A tyrosine on a helix, with a leucine, an arginine and a lysine along the same stretch, marked the site studied here. It belonged to an HTH araC/xylS-type domain-containing protein from a candidate division KSB1 bacterium, and the sequence used may be a single domain of that protein. All structures and effects on binding described here were computed, and none was measured at the bench.

The target sequence: MPKQTAIAQAIGFLKANWLDGKSLKEIAHLHRVDAGNLVRAFRKQEGMTVKQFVDQKRKEHVLARLSDMKFLGYAIGAELGFANDLAFYRWVKRAFGVSFVELRARNSGDQKPGRSAKTIKE

The starting design, a 92-residue minibinder: MSKYSKDKKIRKVLEYLEKAKKEDGDAMGDFLIDKVLQSLKALENGEDLVEILIKGAKDENIKKKMKELAKMLKKLNIKEMKELRKILLEMI

Computed backbone of the complex, before any changes:
């Protein structure tokens, strides 16, 4: 009873607090569960790794913020816990395949005359 | 860079952005272009350009670059601002 309940609570905590940046080992320690068991249980329940889950949530957060044209990239990066504003711009290019400026331009409907660009996956 | 515009003020902005990209990398270039584009859009809406450019930055190198850009952007009229925005969107 306590071990299954503790693992379920740890998964729920991880999903609700993904933005906090706590490591999987920290979460396992807080809930007094084995980290390996937590990893396996999370993957079984969610169908993806913890890293994949957090990365997906970050992408969703960026896309949601793009709908508000007044949010600057460094503000979004700060919300996601990036150490500095440039780290956010590097991550966006890796995660989406295009620069943050290009991503925002496509989401806002801004015209980009005469230039080909990769399709943004969302 | 000078081939994008005959306007000396616009060329100065573009050269500054290219210099910053060469000195501090692509992410700095992306950051500064993002800030300039947002500032130009805010100006179309009558918002304070300087405050928007400086807002949130604590890194001293970034602050210096943003202050220089603000000085350059303040010299542009509305027609020049629209031309600069168009050029920057073509570059990305």
């Amino acid at each position: 009873m306590p071990k299954q309940t503790a693992i379920a609570q740890a998964i729920g905590f991880l999903k609700a607090n993904w933005l906090d940046g706590k490591s999987l080992k920290e979460i396992a320690h807080l809930h007094r569960v084995d980290a390996g068991n937590l990893v396996r249980a999370f993957r079984k329940q969610e169908g993806m790794t913890v890293k994949q889950f957090v990365d997906q949530k970050r992408k969703e957060h960026v896309l949601a913020r793009l709908s508000d044209m007044k949010f600057l990239g460094y503000a979004i990066g700060a919300e996601l816990g990036f150490a500095n504003d440039l780290a956010f711009y590097r991550w966006v290019k890796r995660a989406f395949g295009v620069s943050f400026v290009e991503l925002r331009a496509r989401n806002s409907g801004d015209q980009k005359p005469g230039r080909s660009a990769k399709t943004i996956k969302e | 860079m000078s081939k994008y515009s005959k306007d000396k003020k616009i060329r100065k902005v573009l050269e500054y952005l290219e210099k910053a990209k060469k000195e501090d990398g692509d992410a700095m270039g992306d950051f500064l272009i993002d800030k300039v584009l947002q500032s130009l859009k805010a100006l179309e809406n009558g918002e304070d350009l300087v405050e928007i450019l400086i807002k949130g930055a604590k890194d001293e190198n970034i602050k210096k670059k943003m202050k220089e850009l603000a000085k350059m952007l303040k010299k542009l009229n509305i027609k020049e601002m629209k031309e600069l925005r168009k050029i920057l969107l073509e570059m990305i």

At the start, the binder's second helix made most of the contacts. Its Phe31 lay against the target's Asp85, Leu86 and Tyr89, while its Asp34 hydrogen-bonded to that tyrosine and formed a salt bridge with the target's Arg104. Each trial swapped binder residues and was compared with the baseline, the best design up to that point.

Trial 1 was E90M, in the binder's fifth helix, where the glutamate had rested against the target's Pro113. The swap was predicted to be tolerated, with no real gain, and was not kept. Methionine found no lasting partner, which suggested that the proline contact was worth little.

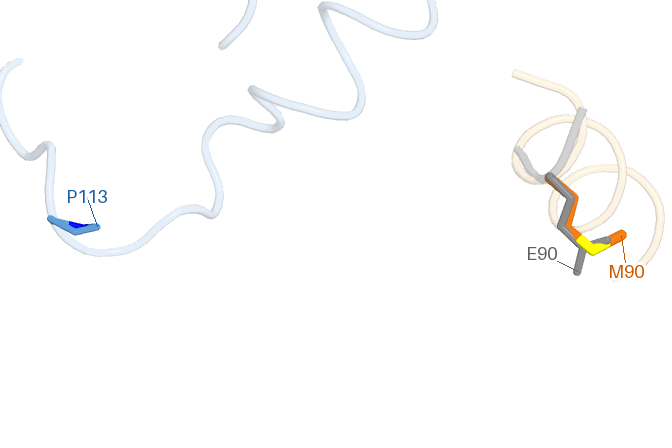
E90M near the target's Pro113, with the old side chain in gray, the new one in orange and target residues in blue. The close-ups each come from a single predicted structure, whose polar contacts are dashed; only those that persist from model to model count as bonds in the text.

Trial 2, L89K, replaced a leucine in the same helix that only grazed the target's Ala105, Gln111 and Lys112. It was predicted to be severely damaging. The complex could no longer be placed with confidence. Such light contacts hardly explained the loss, so the charge may instead have disturbed the binder's own hydrophobic packing.

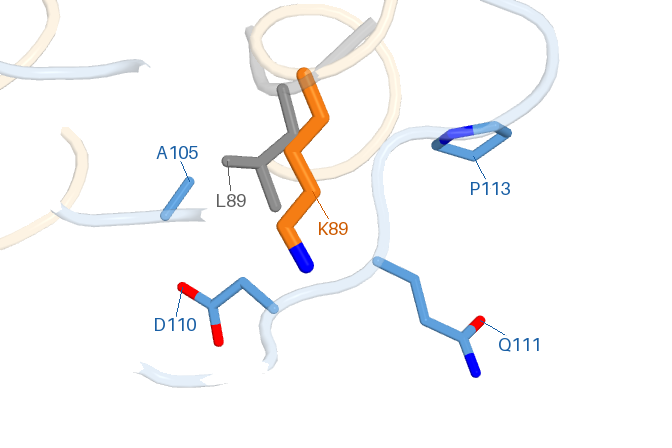
L89K laid onto the earlier design's pose, with the target's Ala105, Asp110, Gln111 and Pro113.

In trial 3, A27F put an aromatic ring on the second helix, where alanine had sat against the target's Arg90. The calculation disfavored it, and no reliable binding arrangement emerged. Alanine fits where two surfaces approach closely, and the ring probably needed more room than was available.

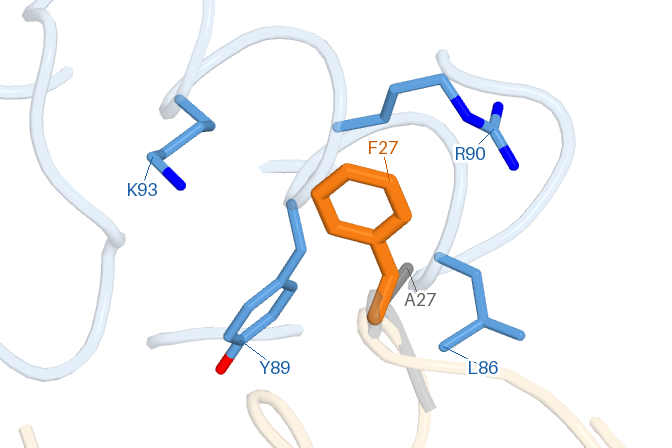
A27F with the target's Leu86, Tyr89, Arg90 and Lys93.

Trial 4 made the swap I33L at a second-helix position touching the target's Val101. This was predicted to strengthen binding and became the baseline. Leucine kept the valine contact, the binder's Asp30 settled against the target's Tyr89, and the salt bridge from Asp34 to the target's Arg104 disappeared. Leucine branches farther from the backbone than isoleucine and may have seated the helix better in this particular design.

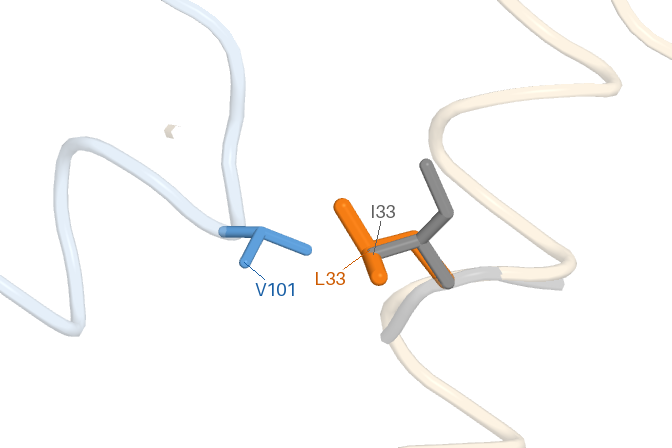
I33L beside the target's Val101.

Trial 5, I62V, shortened a fourth-helix residue that leaned on the target's Asp85 and Leu86. The calculation was indifferent, and isoleucine stayed. Valine only brushed Asp85, so the fuller contact at this position appeared to be dispensable.

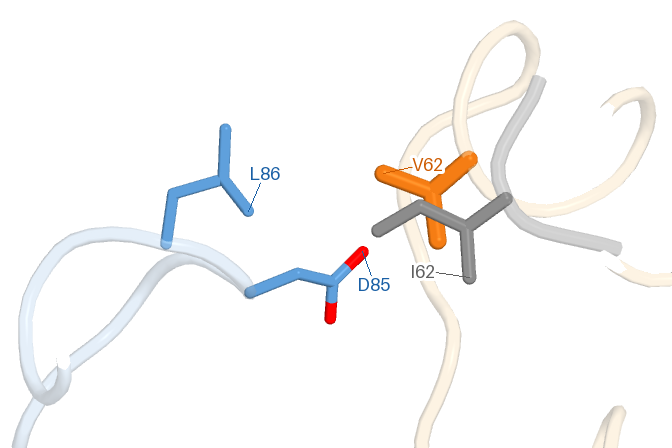
I62V with the target's Asp85 and Leu86.

Trial 6 tested L89M, the binder's Leu89 now having no persistent contact with the target. The variant was about level by the score and was set aside. Methionine just reached the target's Ala105. Unlike lysine, it preserved the hydrophobic character of the position, which probably explained the tolerance.

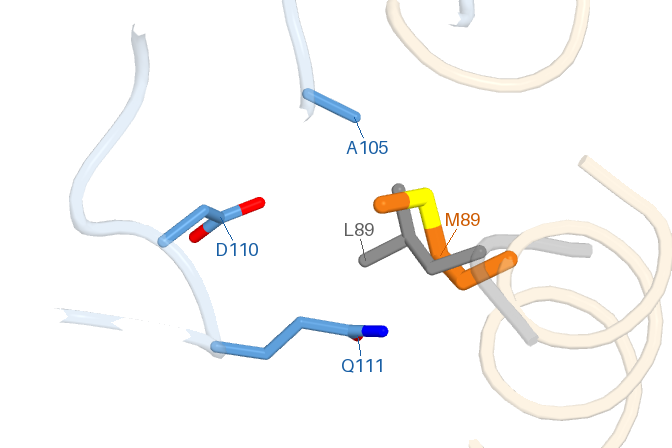
L89M with the target's Ala105, Asp110 and Gln111.

Trial 7 was D34P. In the baseline, this second-helix aspartate hydrogen-bonded to the target's Tyr89 and the backbone of Gly73, and it nestled against Tyr89, Phe100 and Val101. The swap was expected to hurt badly, and the predicted complex became uncertain. Proline has no carboxylate to accept those bonds and no amide hydrogen to continue a helix, so it could have spoiled both the contacts and the structure presenting them.

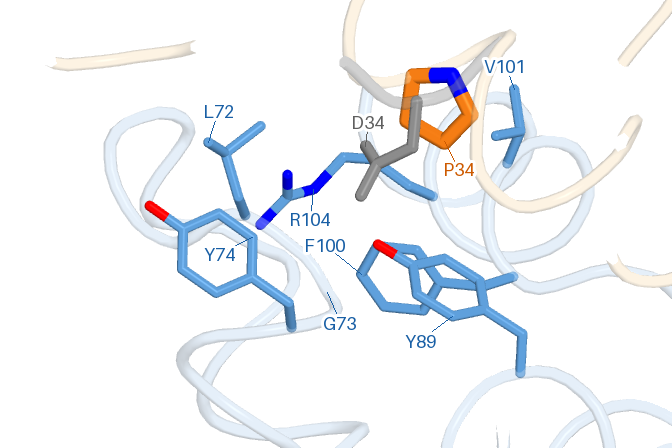
D34P laid onto the earlier design's pose, with the target's Leu72, Gly73, Tyr74, Tyr89, Phe100, Val101 and Arg104.

Trial 8, L89I, returned to the fifth-helix leucine, which still lacked a regular partner on the target. It was predicted to be tolerated without improving on the baseline. Isoleucine skimmed the target's Asp110 and Lys112. With three hydrophobic side chains behaving alike, the position seemed to depend more on nonpolar character than on exact shape.

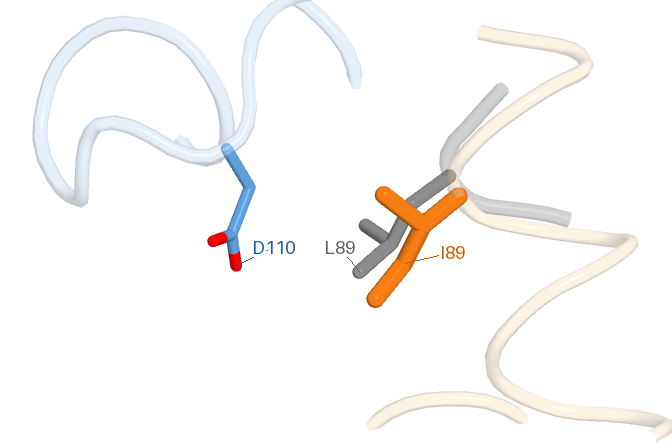
L89I near the target's Asp110.

Trial 9 introduced A27Y where the binder's alanine met the target's Arg90. It was predicted to weaken binding greatly. Tyrosine lay against both Arg90 and Lys93 of the target, but the binder's Asp30 lost its salt bridge to that lysine. Aromatic rings often pair well with basic side chains, yet both rings tried here fared poorly, again suggesting a shortage of space.

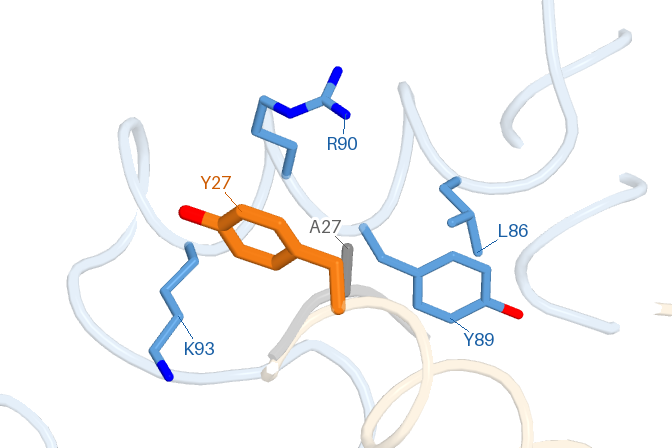
A27Y with the target's Leu86, Tyr89, Arg90 and Lys93.

Trial 10 combined G56I/E90Y. The binder's Gly56, in the third helix, lightly touched the target's Asp85, while its Glu90 made no consistent contact. The pair was far inferior by the score and gave no trustworthy model of the complex. A branched side chain in place of glycine might have crowded the interface or the fold, but the two swaps could not be judged separately.

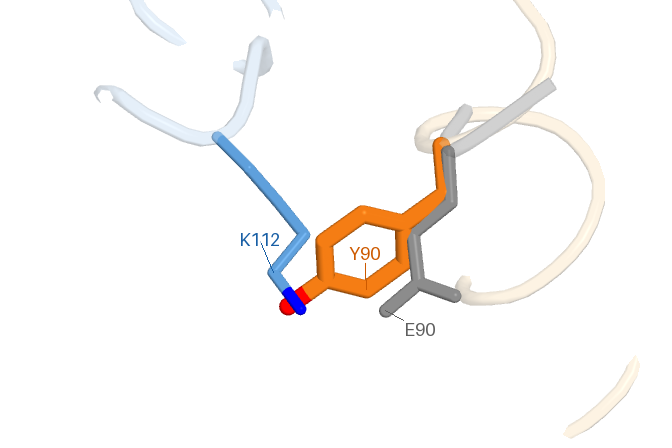
E90Y laid onto the earlier design's pose, with the target's Lys112.

In trial 11, E90A trimmed that same unengaged binder glutamate to a methyl group. The swap was expected neither to help nor to hurt, and the baseline stood. Alanine also stayed clear of the target, so the negative charge appeared to contribute little.

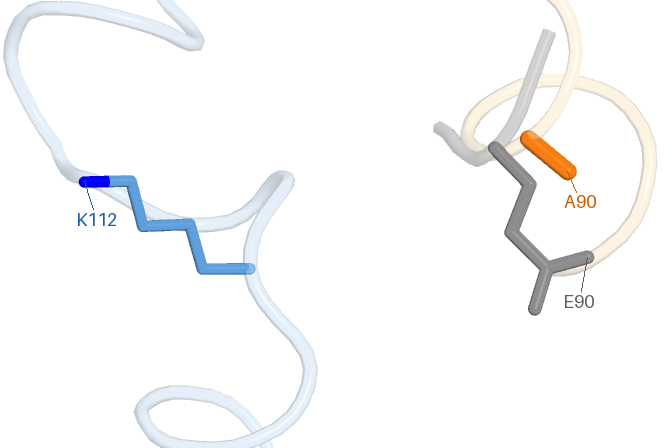
E90A near the target's Lys112.

Trial 12, Q38G, removed a second-helix side chain that had rested on the target's Leu72. The calculation favored it, and it joined I33L in the baseline. Glycine retained only a faint contact with the leucine. Since glycine usually destabilizes helices, the gain may have come from clearing a polar side chain away from a hydrophobic residue, although the contacts alone did not establish this.

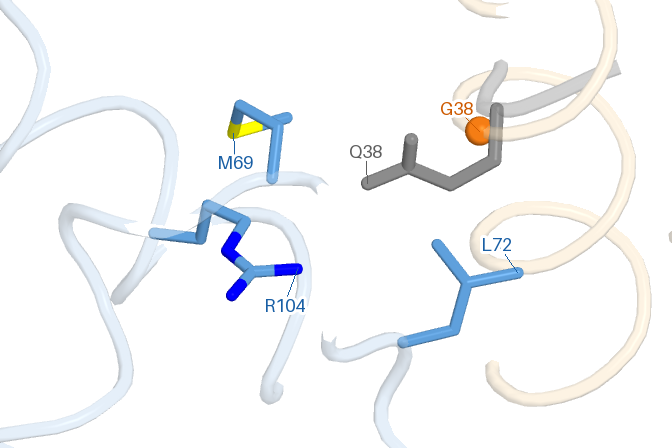
Q38G with the target's Met69, Leu72 and Arg104.

Trial 13 paired L33I/L53Y. The binder's Leu33 lay against the target's Val101, and its Leu53, in the third helix, had no stable contact with the target. Together the swaps were predicted to weaken binding. Isoleucine met Val101 only lightly, and the new tyrosine grazed the target's Tyr74. The binder's Asp34 regained its salt bridge to Arg104 but lost its bond to the Gly73 backbone, and Asp30 left the target's Tyr89. The second helix seemed to have shifted unfavorably, though either swap could have been responsible.

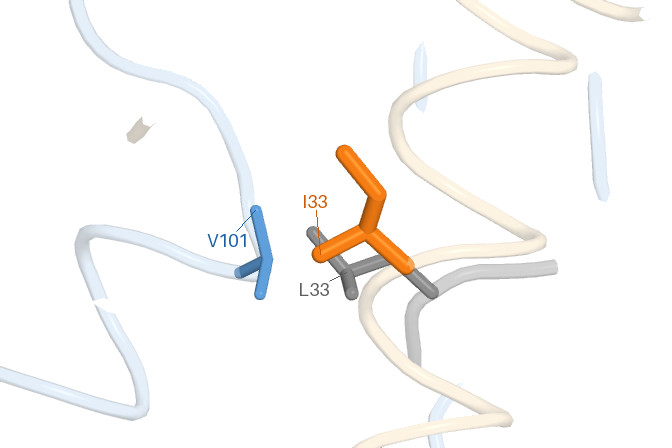
L33I beside the target's Val101.

Trial 14 repeated E90M on the current baseline, where the glutamate remained out of regular contact with the target. This time the variant was inferior by the score. Methionine did not engage the target either, so the contacts offered no explanation for the difference from trial 1.

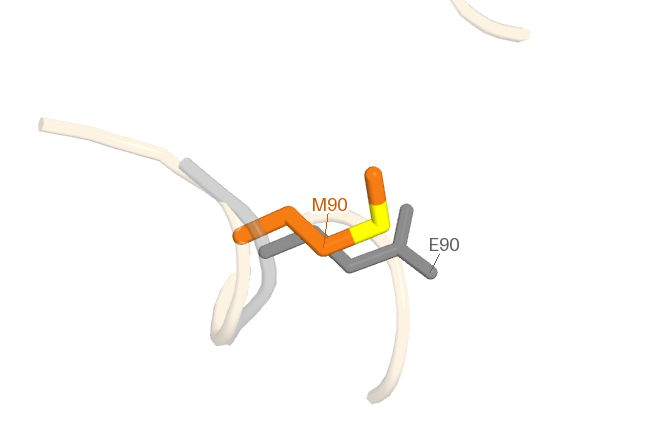
E90M with the old binder laid onto the new pose and no target residue close enough to be drawn.

Trial 15 was D26F/A57L. The binder's Asp26, in the second helix, just touched the target's Lys93, and its Ala57, in a loop, just touched the target's Asp85. The combination was expected to hurt. Phenylalanine spread against Arg90 and Lys93, while leucine remained at the fringe of Asp85. The binder's Asp30 traded its salt bridge with Lys93 for hydrogen bonds to the target's Ser99 and the backbone of Phe100. As in trial 9, a ring beside the basic residues coincided with the loss of that bridge, but the leucine could not be cleared of blame.

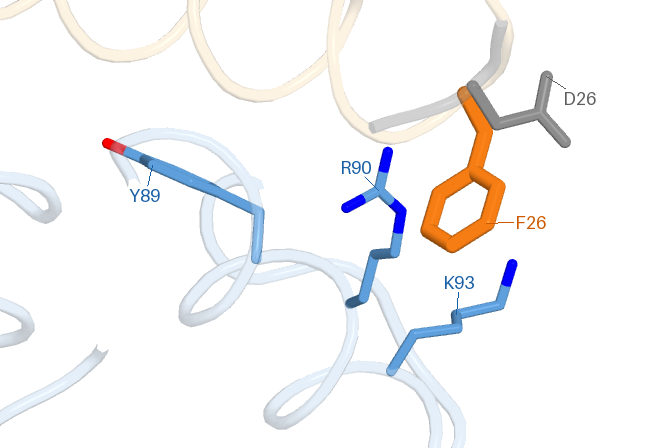
D26F with the target's Tyr89, Arg90 and Lys93.

Trial 16, D34V/G38Y, changed two second-helix residues: the aspartate bonded to the target's Tyr89 and Gly73, and the glycine at the edge of the target's Leu72. The calculation strongly disfavored the pair and could not settle on a convincing complex. Valine could not make the aspartate's hydrogen bonds, and tyrosine added bulk where removing a side chain had been favored. Either might have been enough.

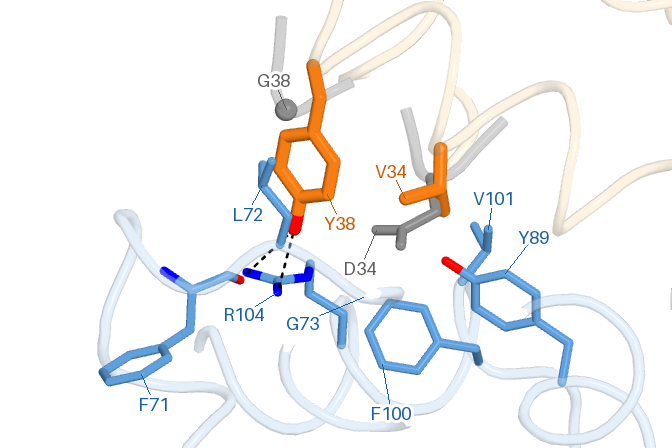
D34V/G38Y with the target's Phe71, Leu72, Gly73, Tyr89, Phe100, Val101 and Arg104.

Trial 17 joined K35F/E90M. The binder's Lys35, in the second helix, lay along the target's Tyr74, whereas its Glu90 still had no firm partner. The pair was predicted to be advantageous, and both swaps entered the baseline. Phenylalanine itself only brushed the target's Leu72, and methionine stayed away from the target. Around them, however, the binder's Phe31 gained contact with Tyr74, and its Asp34 and Leu53 closed in on Leu72. E90M alone had been disfavored on the same baseline, so K35F was the likelier source of the gain, perhaps because removing a charge let this hydrophobic patch draw together.

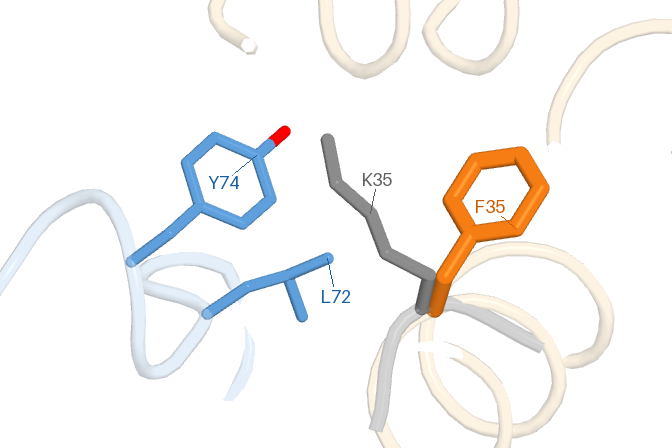
K35F with the target's Leu72 and Tyr74.

Trial 18, I52Q, placed a polar side chain at a third-helix position that did not reliably reach the target. The variant was comparable by the score and was not adopted. Glutamine likewise formed no lasting contact, consistent with a position outside the interface.

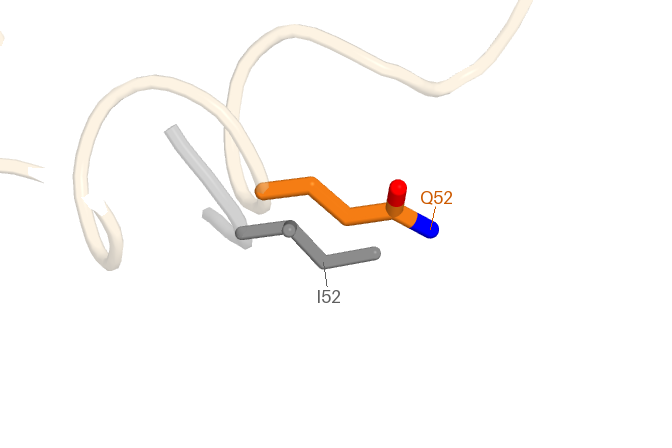
I52Q, with no target residue close enough to be drawn.

Trial 19 tested L33I alone, at the binder leucine resting on the target's Val101. It was predicted to leave binding about the same, and leucine was retained. Isoleucine maintained the valine contact. The advantage of leucine in trial 4 therefore seemed to depend on the surrounding design.

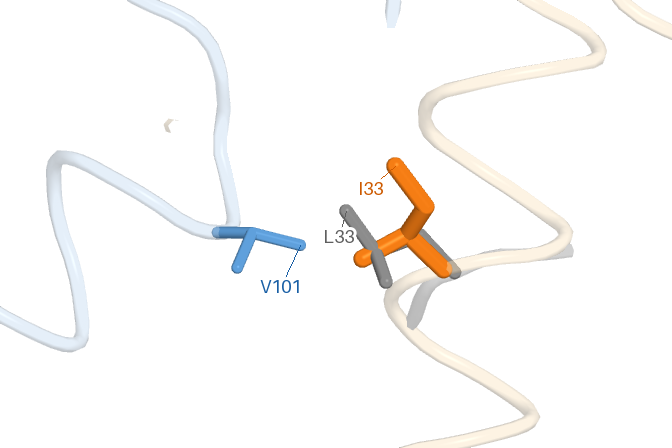
L33I against the target's Val101.

The best design overall came from trial 17 and carried I33L/K35F/Q38G/E90M. It was far superior to the start by the score, and its interface was predicted with confidence.

The final sequence: MSKYSKDKKIRKVLEYLEKAKKEDGDAMGDFLLDFVLGSLKALENGEDLVEILIKGAKDENIKKKMKELAKMLKKLNIKEMKELRKILLMMI

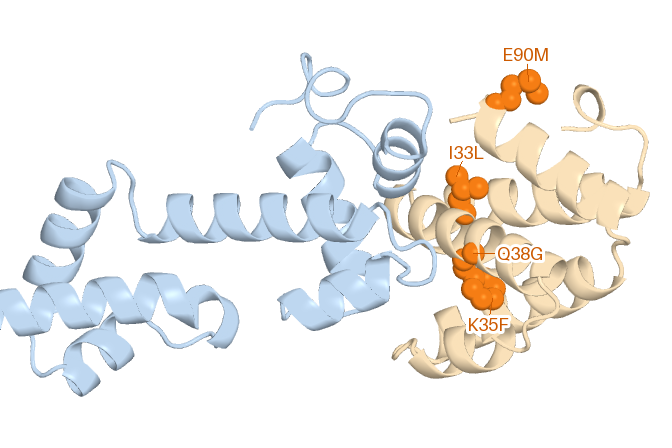
The whole final complex, with the target in pale blue, the binder in pale orange and the side chains that differ from the start as orange spheres.

The predictions favored a binder that laid a helix across the target's Tyr89. At the center, the binder's Asp34 hydrogen-bonded to that tyrosine and to the Gly73 backbone, while its aromatic Phe31, never swapped, covered Tyr74, Asp85, Leu86 and Tyr89. Leucine or isoleucine at binder position 33 suited the target's Val101. Near the target's Leu72 and Tyr74, the favored design had phenylalanine at position 35, glycine at 38 and leucine at 53. Beside the target's Arg90 and Lys93, the preference was for a small alanine at 27, with Asp30 free to form its salt bridge. The binder's Met28, Ile62, Met66 and Ile92 added hydrophobic contacts, and the backbone of its Lys58 and Asp59 bonded to the target's Asp85.

The calculations argued against aromatic bulk at binder position 27, proline at 34 and lysine at 89, where hydrophobic side chains were interchangeable. They also cast doubt on valine at 34 and on larger side chains at 26, 38, 53, 56 and 57, although those were tested only in pairs. Overall, they favored preserving the polar bonds at the center, surrounding them with well-fitted nonpolar residues and keeping the tight spots small.